The target is a type II toxin-antitoxin system RelE/ParE family toxin from Burkholderiales.

Target sequence: MHTSGPHITTLKRLPRFERDYKSLSSKLQQAVAAAVADLMKHPIPNSRRLHSLRGHRNPKIFTIDVMSNHAYKISFEIDGETAILRRVATHKHIDDAP

Starting minibinder: SEEEEEEEDPFFNLYILRLIIRALREGDLHFSKKRIRRIARNVRRHYYGAGGSDRVVTYPELVDLIFKEIEKEEEAEEEQ

A model of the two together, with the target as the first chain:
Amino acid sequence: MHTSGPHITTLKRLPRFERDYKSLSSKLQQAVAAAVADLMKHPIPNSRRLHSLRGHRNPKIFTIDVMSNHAYKISFEIDGETAILRRVATHKHIDDAP
Amino acid sequence: SEEEEEEEDPFFNLYILRLIIRALREGDLHFSKKRIRRIARNVRRHYYGAGGSDRVVTYPELVDLIFKEIEKEEEAEEEQ
């Protein structure tokens, strides 16, 4: 079977992601770390609902879910095998400003 | 110090811990929380010396580092 989806081996983090992360509760911080660790899997688990955001092509912006209730998302760019983490915020905030 | 490293980059510390827990679970290894945290600390030191978050971390490389650390611990216990 051909494995689809990105193969991520390297992570970078924008300053906004670092600030977002520091503001989260300990429980959310643990959930975010687990979600980012799933980016290192190939394929990325379906439960993370990886998809690209409409209207963002230069660069393309992707999101994954942090928790099963879909309340929080991580937005990121992909450059080769590098995921560049942009933000972690509520679903609404990510849709408004990824 | 250990505490300073955890405060310096708390995201990376938790991220590596999650990868270690996954590797141990897949290997059907059941270690105490204290032992897992110690392994995680030693594995993270490998990456901090190389700029931390910019280092390529593949799952096979991580698994190798984990088992190397386990081996070092067991050798130290035998040499007492």

All structures and binding effects described here are predicted, and none has been measured.

Does Phe11Tyr/Leu19His favour or disfavour binding? It is predicted to disfavour binding relative to the starting design. In the binder's second helix, Phe11 rests against target Arg13, Phe17, Tyr21 and Val36, and Leu19 against target Ala37. The variant cannot be placed reliably, but both mutations add polarity at largely hydrophobic contacts, which may explain the loss.

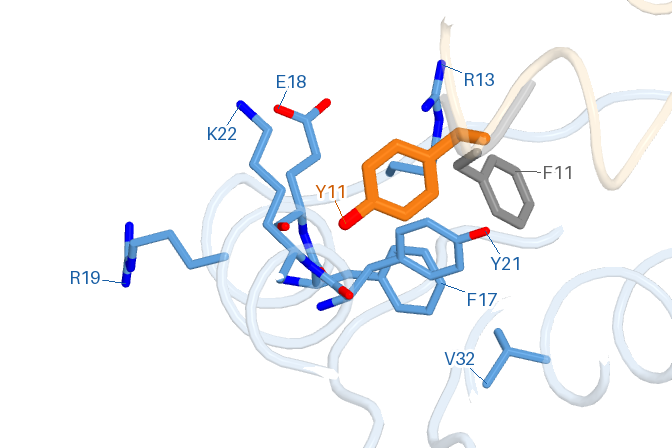
Phe11Tyr on the earlier pose, with the old side chain gray, the new one orange, and target residues including Phe17 and Tyr21 blue. The close-ups each come from a single predicted structure, whose polar contacts are dashed; the discussion ignores those that don't recur across predictions.

Should Leu14Pro/Tyr15His be avoided? Yes, predicted binding drops. In the same helix, Leu14 meets target Gln29 and Gln30, while Tyr15 spans target Leu11, Val36, Ala37 and Met40. The new contacts are uncertain. Proline may distort the helix, and histidine offers less hydrophobic surface than tyrosine.

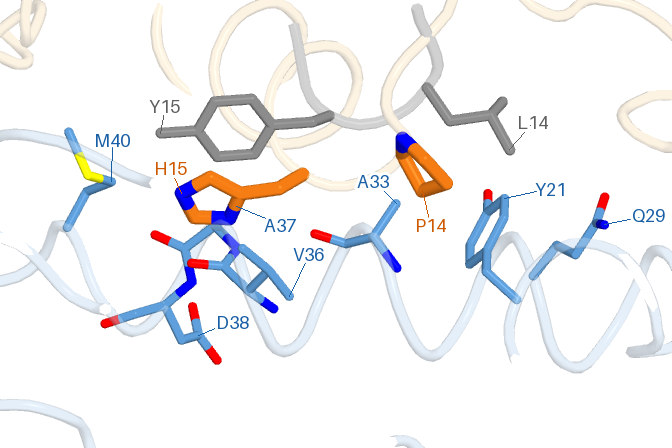
Leu14Pro/Tyr15His on the earlier pose, near target Gln29, Val36 and Met40.

Would you expect Arg22Asn/Pro60Lys to destabilise the complex? No, it is predicted to be stabilised, and this variant becomes the incumbent, the design that further mutations build on. Binder Arg22, in the second helix, lies against target Lys41, and asparagine keeps that contact while plausibly relieving charge repulsion. In the fourth helix, neither Pro60 nor Lys60 holds a contact, but neighbouring Tyr59 now reaches target Met40. Either mutation could contribute.

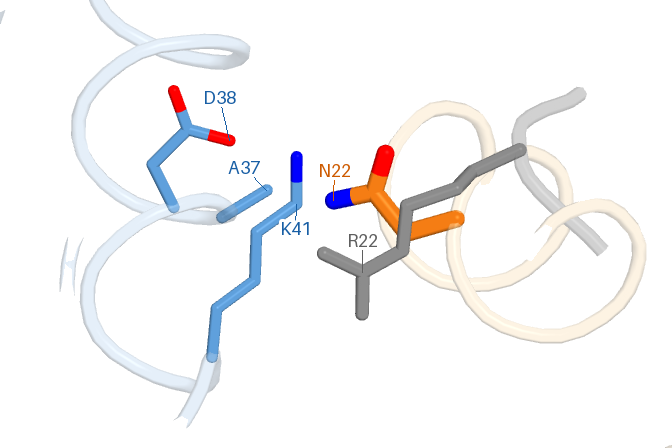
Arg22Asn beside target Ala37, Asp38 and Lys41.

Is binding gained or reduced with Arg18Glu/Val57Ile? Greatly reduced, by prediction. The incumbent's helical Arg18 lies across target Ala33 and Ala34, and its loop residue Val57 grazes target Thr9 and Thr10. Glutamate reverses the charge and may cover the alanines less well, but without a dependable pose the cause stays open.

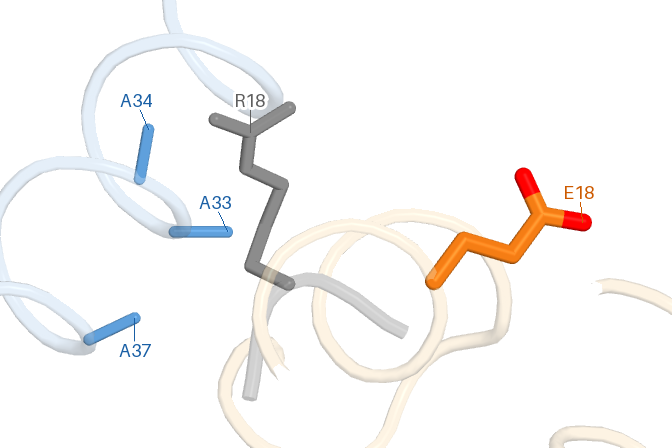
Arg18Glu on the earlier pose, near target Ala33, Ala34 and Ala37.

Does Asp9Gln/Tyr15Phe make the binder stick better? No, modelled binding is worse. Binder loop residue Asp9 forms a salt bridge with target Arg13, whereas neutral Gln9 finds no lasting partner. The binder also sits differently, with position 15 leaving its hydrophobic patch for target Arg13, Phe17, Glu18 and Tyr21. The lost charge or the lost hydroxyl may help set the orientation.

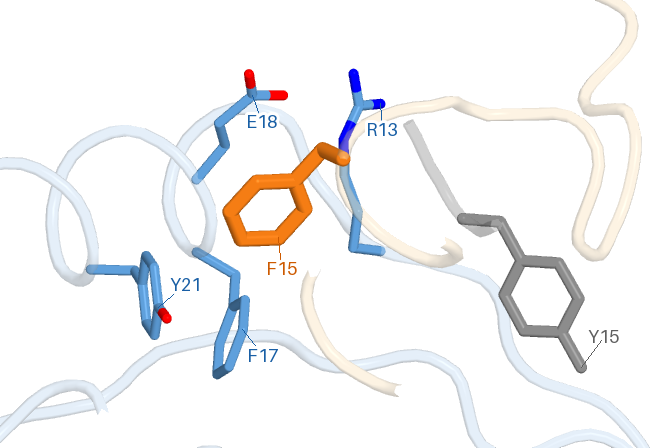
Tyr15Phe near target Phe17 and Tyr21, with the old binder laid onto the new pose.

Does Asp54Ala/Arg55Glu favour or disfavour binding? It strongly favours predicted binding, and both mutations are carried forward. Neither original loop residue engages the target steadily. Now Ala54 makes a backbone hydrogen bond to target Arg13, and Glu55 brushes target Leu11, Lys12 and Arg13, although binder Val56 leaves target Thr10. The loop may fit this strand better, with glutamate suiting its positive charges.

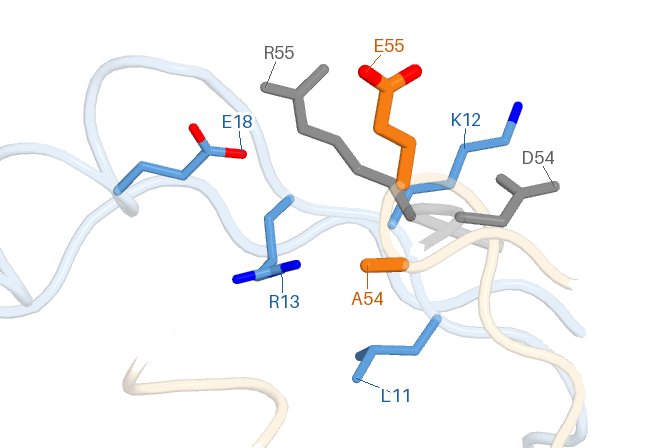
Asp54Ala/Arg55Glu beside target Leu11, Lys12 and Arg13.

Should Tyr15Ile/Leu19Arg be avoided? Yes, computed binding drops sharply. The incumbent's Tyr15 covers target Leu11, Val36 and Ala37, and its Leu19 also meets Ala37. No trustworthy pose emerges. Isoleucine may fail to fill the ring's space, while arginine brings charge to a nonpolar spot.

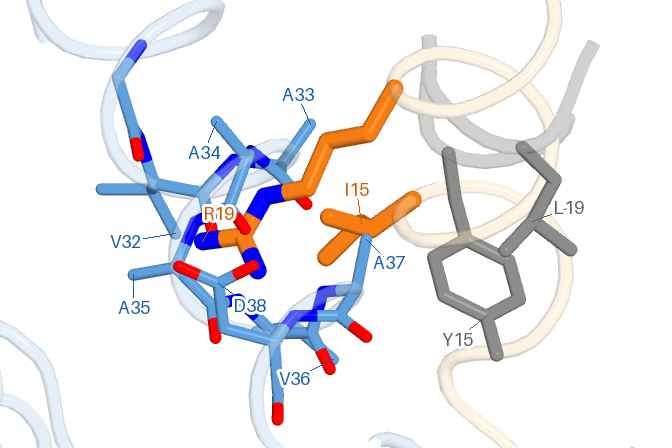
Tyr15Ile/Leu19Arg on the earlier pose, near target Val36 and Ala37.

Would you expect Phe11Met/Asn22Ser to destabilise the complex? Yes, a large destabilisation is predicted. In the incumbent, Phe11 nestles among target Leu11, Arg13, Phe17, Tyr21 and Val36, while Asn22 only skims target Ala37 and Lys41. Losing the aromatic ring seems the likelier cause, though the variant's placement is unresolved.

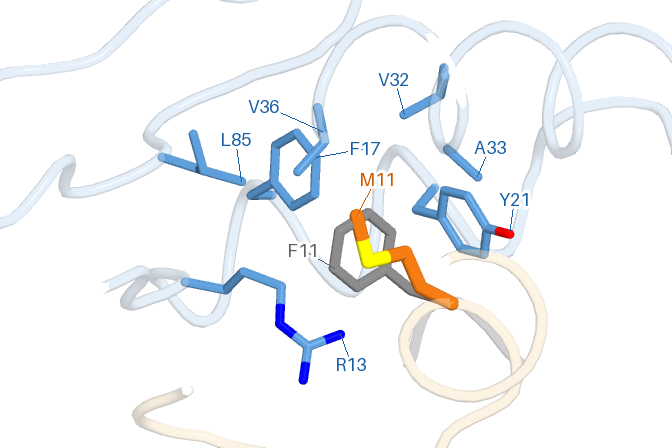
Phe11Met among target Arg13, Phe17, Tyr21 and Val36.

Is binding gained or reduced with Phe11Leu/Val56Met? Predicted binding is greatly reduced. Leucine keeps binder position 11 hydrophobic but has no flat ring to offer target Phe17 and Tyr21, so greasiness alone may not suffice. Replacing binder Val56, which leans on target Lys12, could also matter. The new contacts cannot be assigned.

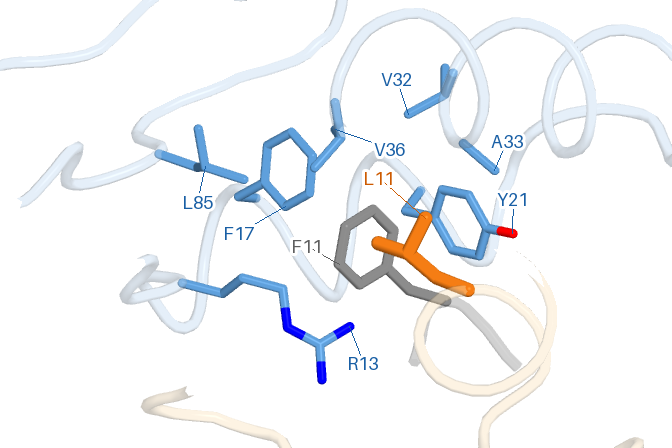
Phe11Leu among target Phe17, Tyr21 and Val36.

Does Asp9Gln/Tyr59Pro make the binder stick better? No, it is expected to bind far worse. Binder Tyr59 shares a backbone hydrogen bond with target Thr9 and lies against Thr9 and Met40. Proline lacks both the aromatic ring and a backbone NH, and Gln9 cannot form the salt bridge to target Arg13. Both anchors may be lost, although the pose is uncertain.

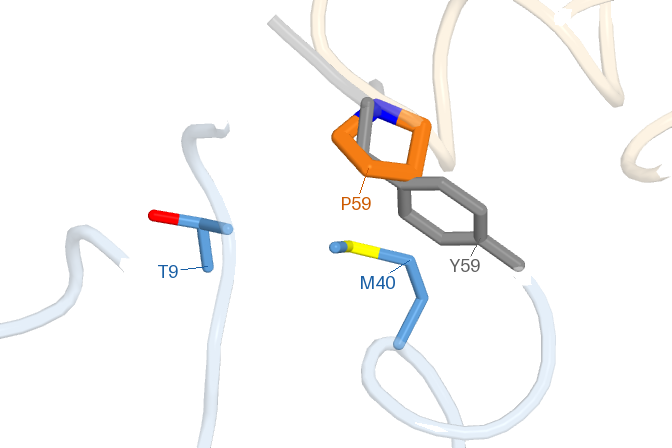
Tyr59Pro on the earlier pose, near target Thr9 and Met40.

Does Phe11Met/Glu55Asp favour or disfavour binding? It strongly disfavours modelled binding. Binder Met11 retains the phenylalanine's partners except target Leu11, but a flexible chain may fit them less snugly. Where binder Glu55 lightly touches the target strand, Asp55 sits close to target Glu18 and may be repelled by it.

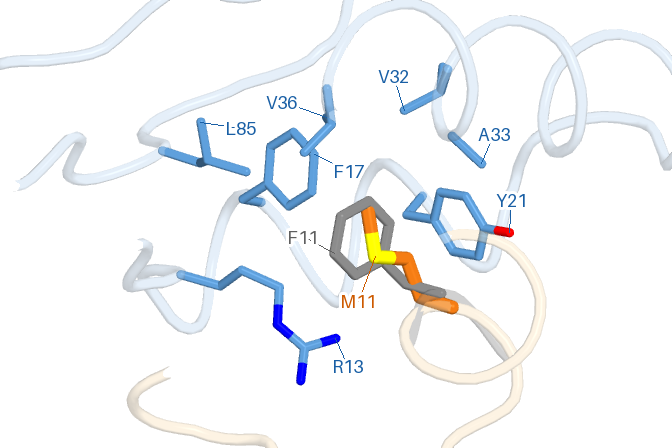
Phe11Met beside target Arg13, Phe17 and Tyr21.

Should Asp9Gln/Thr58Tyr be avoided? Yes, predicted binding falls steeply. Binder position 9 trades its salt bridge with target Arg13 for a backbone hydrogen bond to target Tyr21. In the binder's other contacting loop, Tyr58 settles on target Thr10, which Thr58 only grazes. The new contacts apparently do not make up for the charge pair, though this trial does not isolate it.

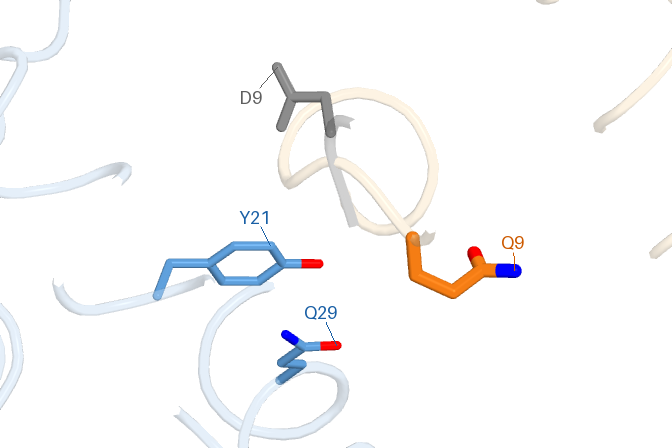
Asp9Gln near target Tyr21 and Gln29, with the old binder laid onto the new pose.

Would you expect Phe11Met/Glu55Tyr to destabilise the complex? Yes, the computed complex is much less stable. The binder again gives up its ring beside target Phe17 and Tyr21, and also loses a negative charge near target Lys12 and Arg13. Either could hurt, and there is no reliable pose to distinguish them.

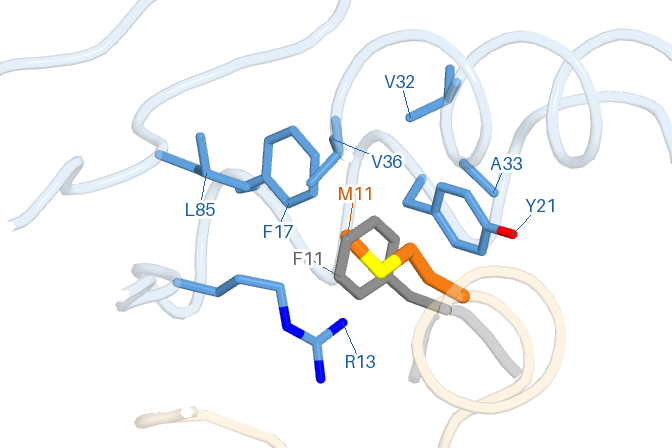
Phe11Met with target Phe17, Tyr21 and Leu85.

Is binding gained or reduced with Arg25Lys/Val57Ile? Gained, by prediction, and this variant becomes the incumbent. Binder Ile57 keeps valine's backbone hydrogen bond with target Leu11 and adds packing against it, plausibly through its extra carbon. Helical position 25 has no steady contact before or after. Elsewhere, binder Pro10 gains target Lys22 and binder Phe11 loses target Leu11. This suggests that Arg18Glu drove the loss in the earlier trial containing Val57Ile, though the loop has since changed.

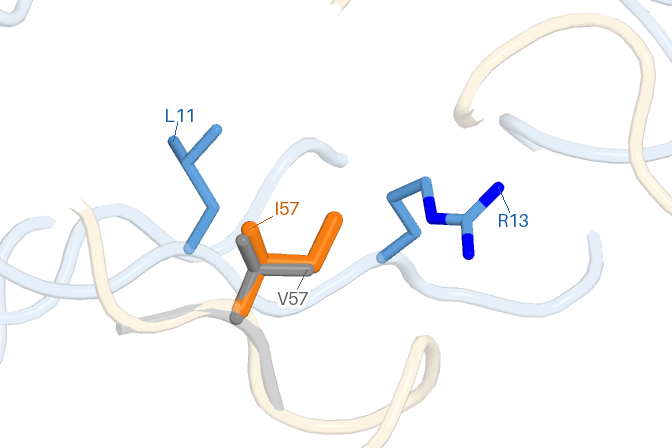
Val57Ile beside target Leu11 and Arg13.

Does Ala54Phe/Glu55Gln make the binder stick better? No, predicted binding is far worse. Binder Phe54 keeps the backbone hydrogen bond to target Arg13, and Gln55 still skims the strand, now also brushing target Glu18. However, binder Pro10 and Ile57 lose their packing against target Lys22 and Leu11, respectively. Added bulk or lost charge may unsettle the fit.

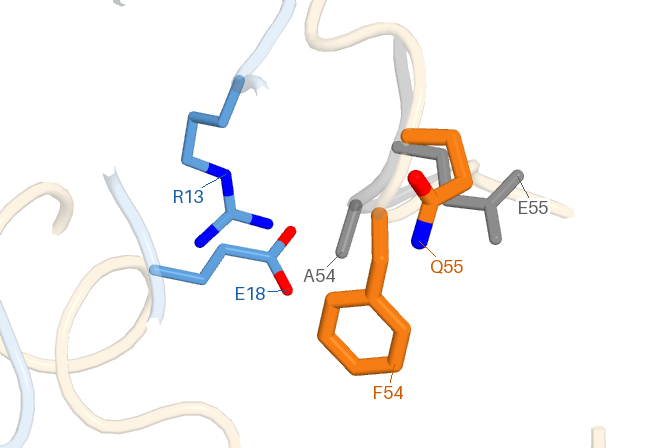
Ala54Phe/Glu55Gln beside target Arg13 and Glu18.

Does Ile21Lys/Tyr59Gly favour or disfavour binding? It is predicted to disfavour binding strongly. Binder Gly59 preserves the backbone hydrogen bond with target Thr9 but has no side chain to cover Thr9 and Met40. Binder Pro10 also parts from target Tyr21 and Lys22. The missing ring is a plausible cause. Binder position 21 holds no contact either way, though lysine could affect the second helix itself.

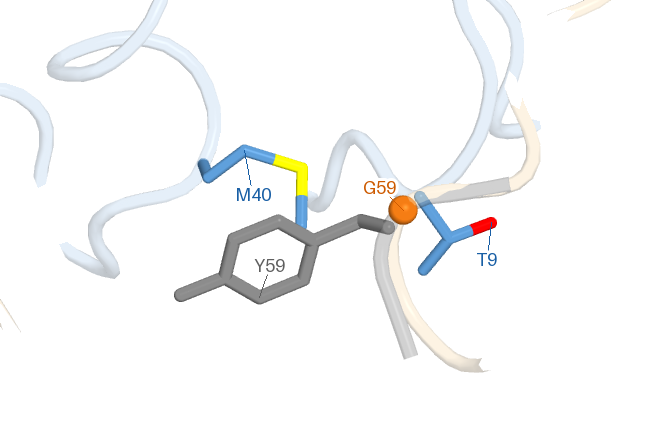
Tyr59Gly beside target Thr9 and Met40.

Which design comes out best overall? The one carrying Arg22Asn/Arg25Lys/Asp54Ala/Arg55Glu/Val57Ile/Pro60Lys. It is predicted to bind far better than the start, with a confidently modelled interface.

Final sequence: SEEEEEEEDPFFNLYILRLIINALKEGDLHFSKKRIRRIARNVRRHYYGAGGSAEVITYKELVDLIFKEIEKEEEAEEEQ

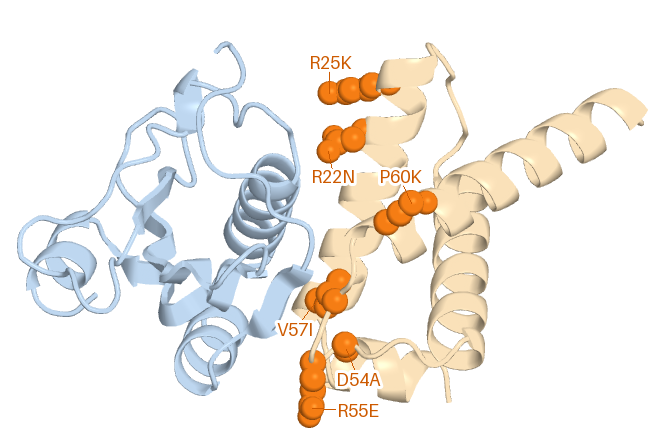
The final complex, with the target pale blue, the binder pale orange and the side chains that differ from the start as orange spheres.

What does this target want from a binder? The predictions favour a helix that presents aromatic side chains, with Phe11 against target Arg13, Phe17, Tyr21 and Val36, and Tyr15 against target Leu11, Val36 and Ala37. Binder Pro10, Leu14, Arg18 and Leu19 extend the packing, and acidic Asp9 pairs with target Arg13. They also favour backbone hydrogen bonds from binder Ala54, Ile57 and Tyr59 to target Arg13, Leu11 and Thr9, respectively, reinforced by the side chains of binder Val56, Ile57 and Tyr59.

Because the mutations come in pairs, advice on single binder positions is an inference. The predictions argue against removing rings at 11, 15 or 59, neutralising Asp9, putting proline at 14 or an acid at 18, making 19 polar, or combining bulk at 54 with a neutral 55. They also lean against placing like charges close to target Lys41 or Glu18.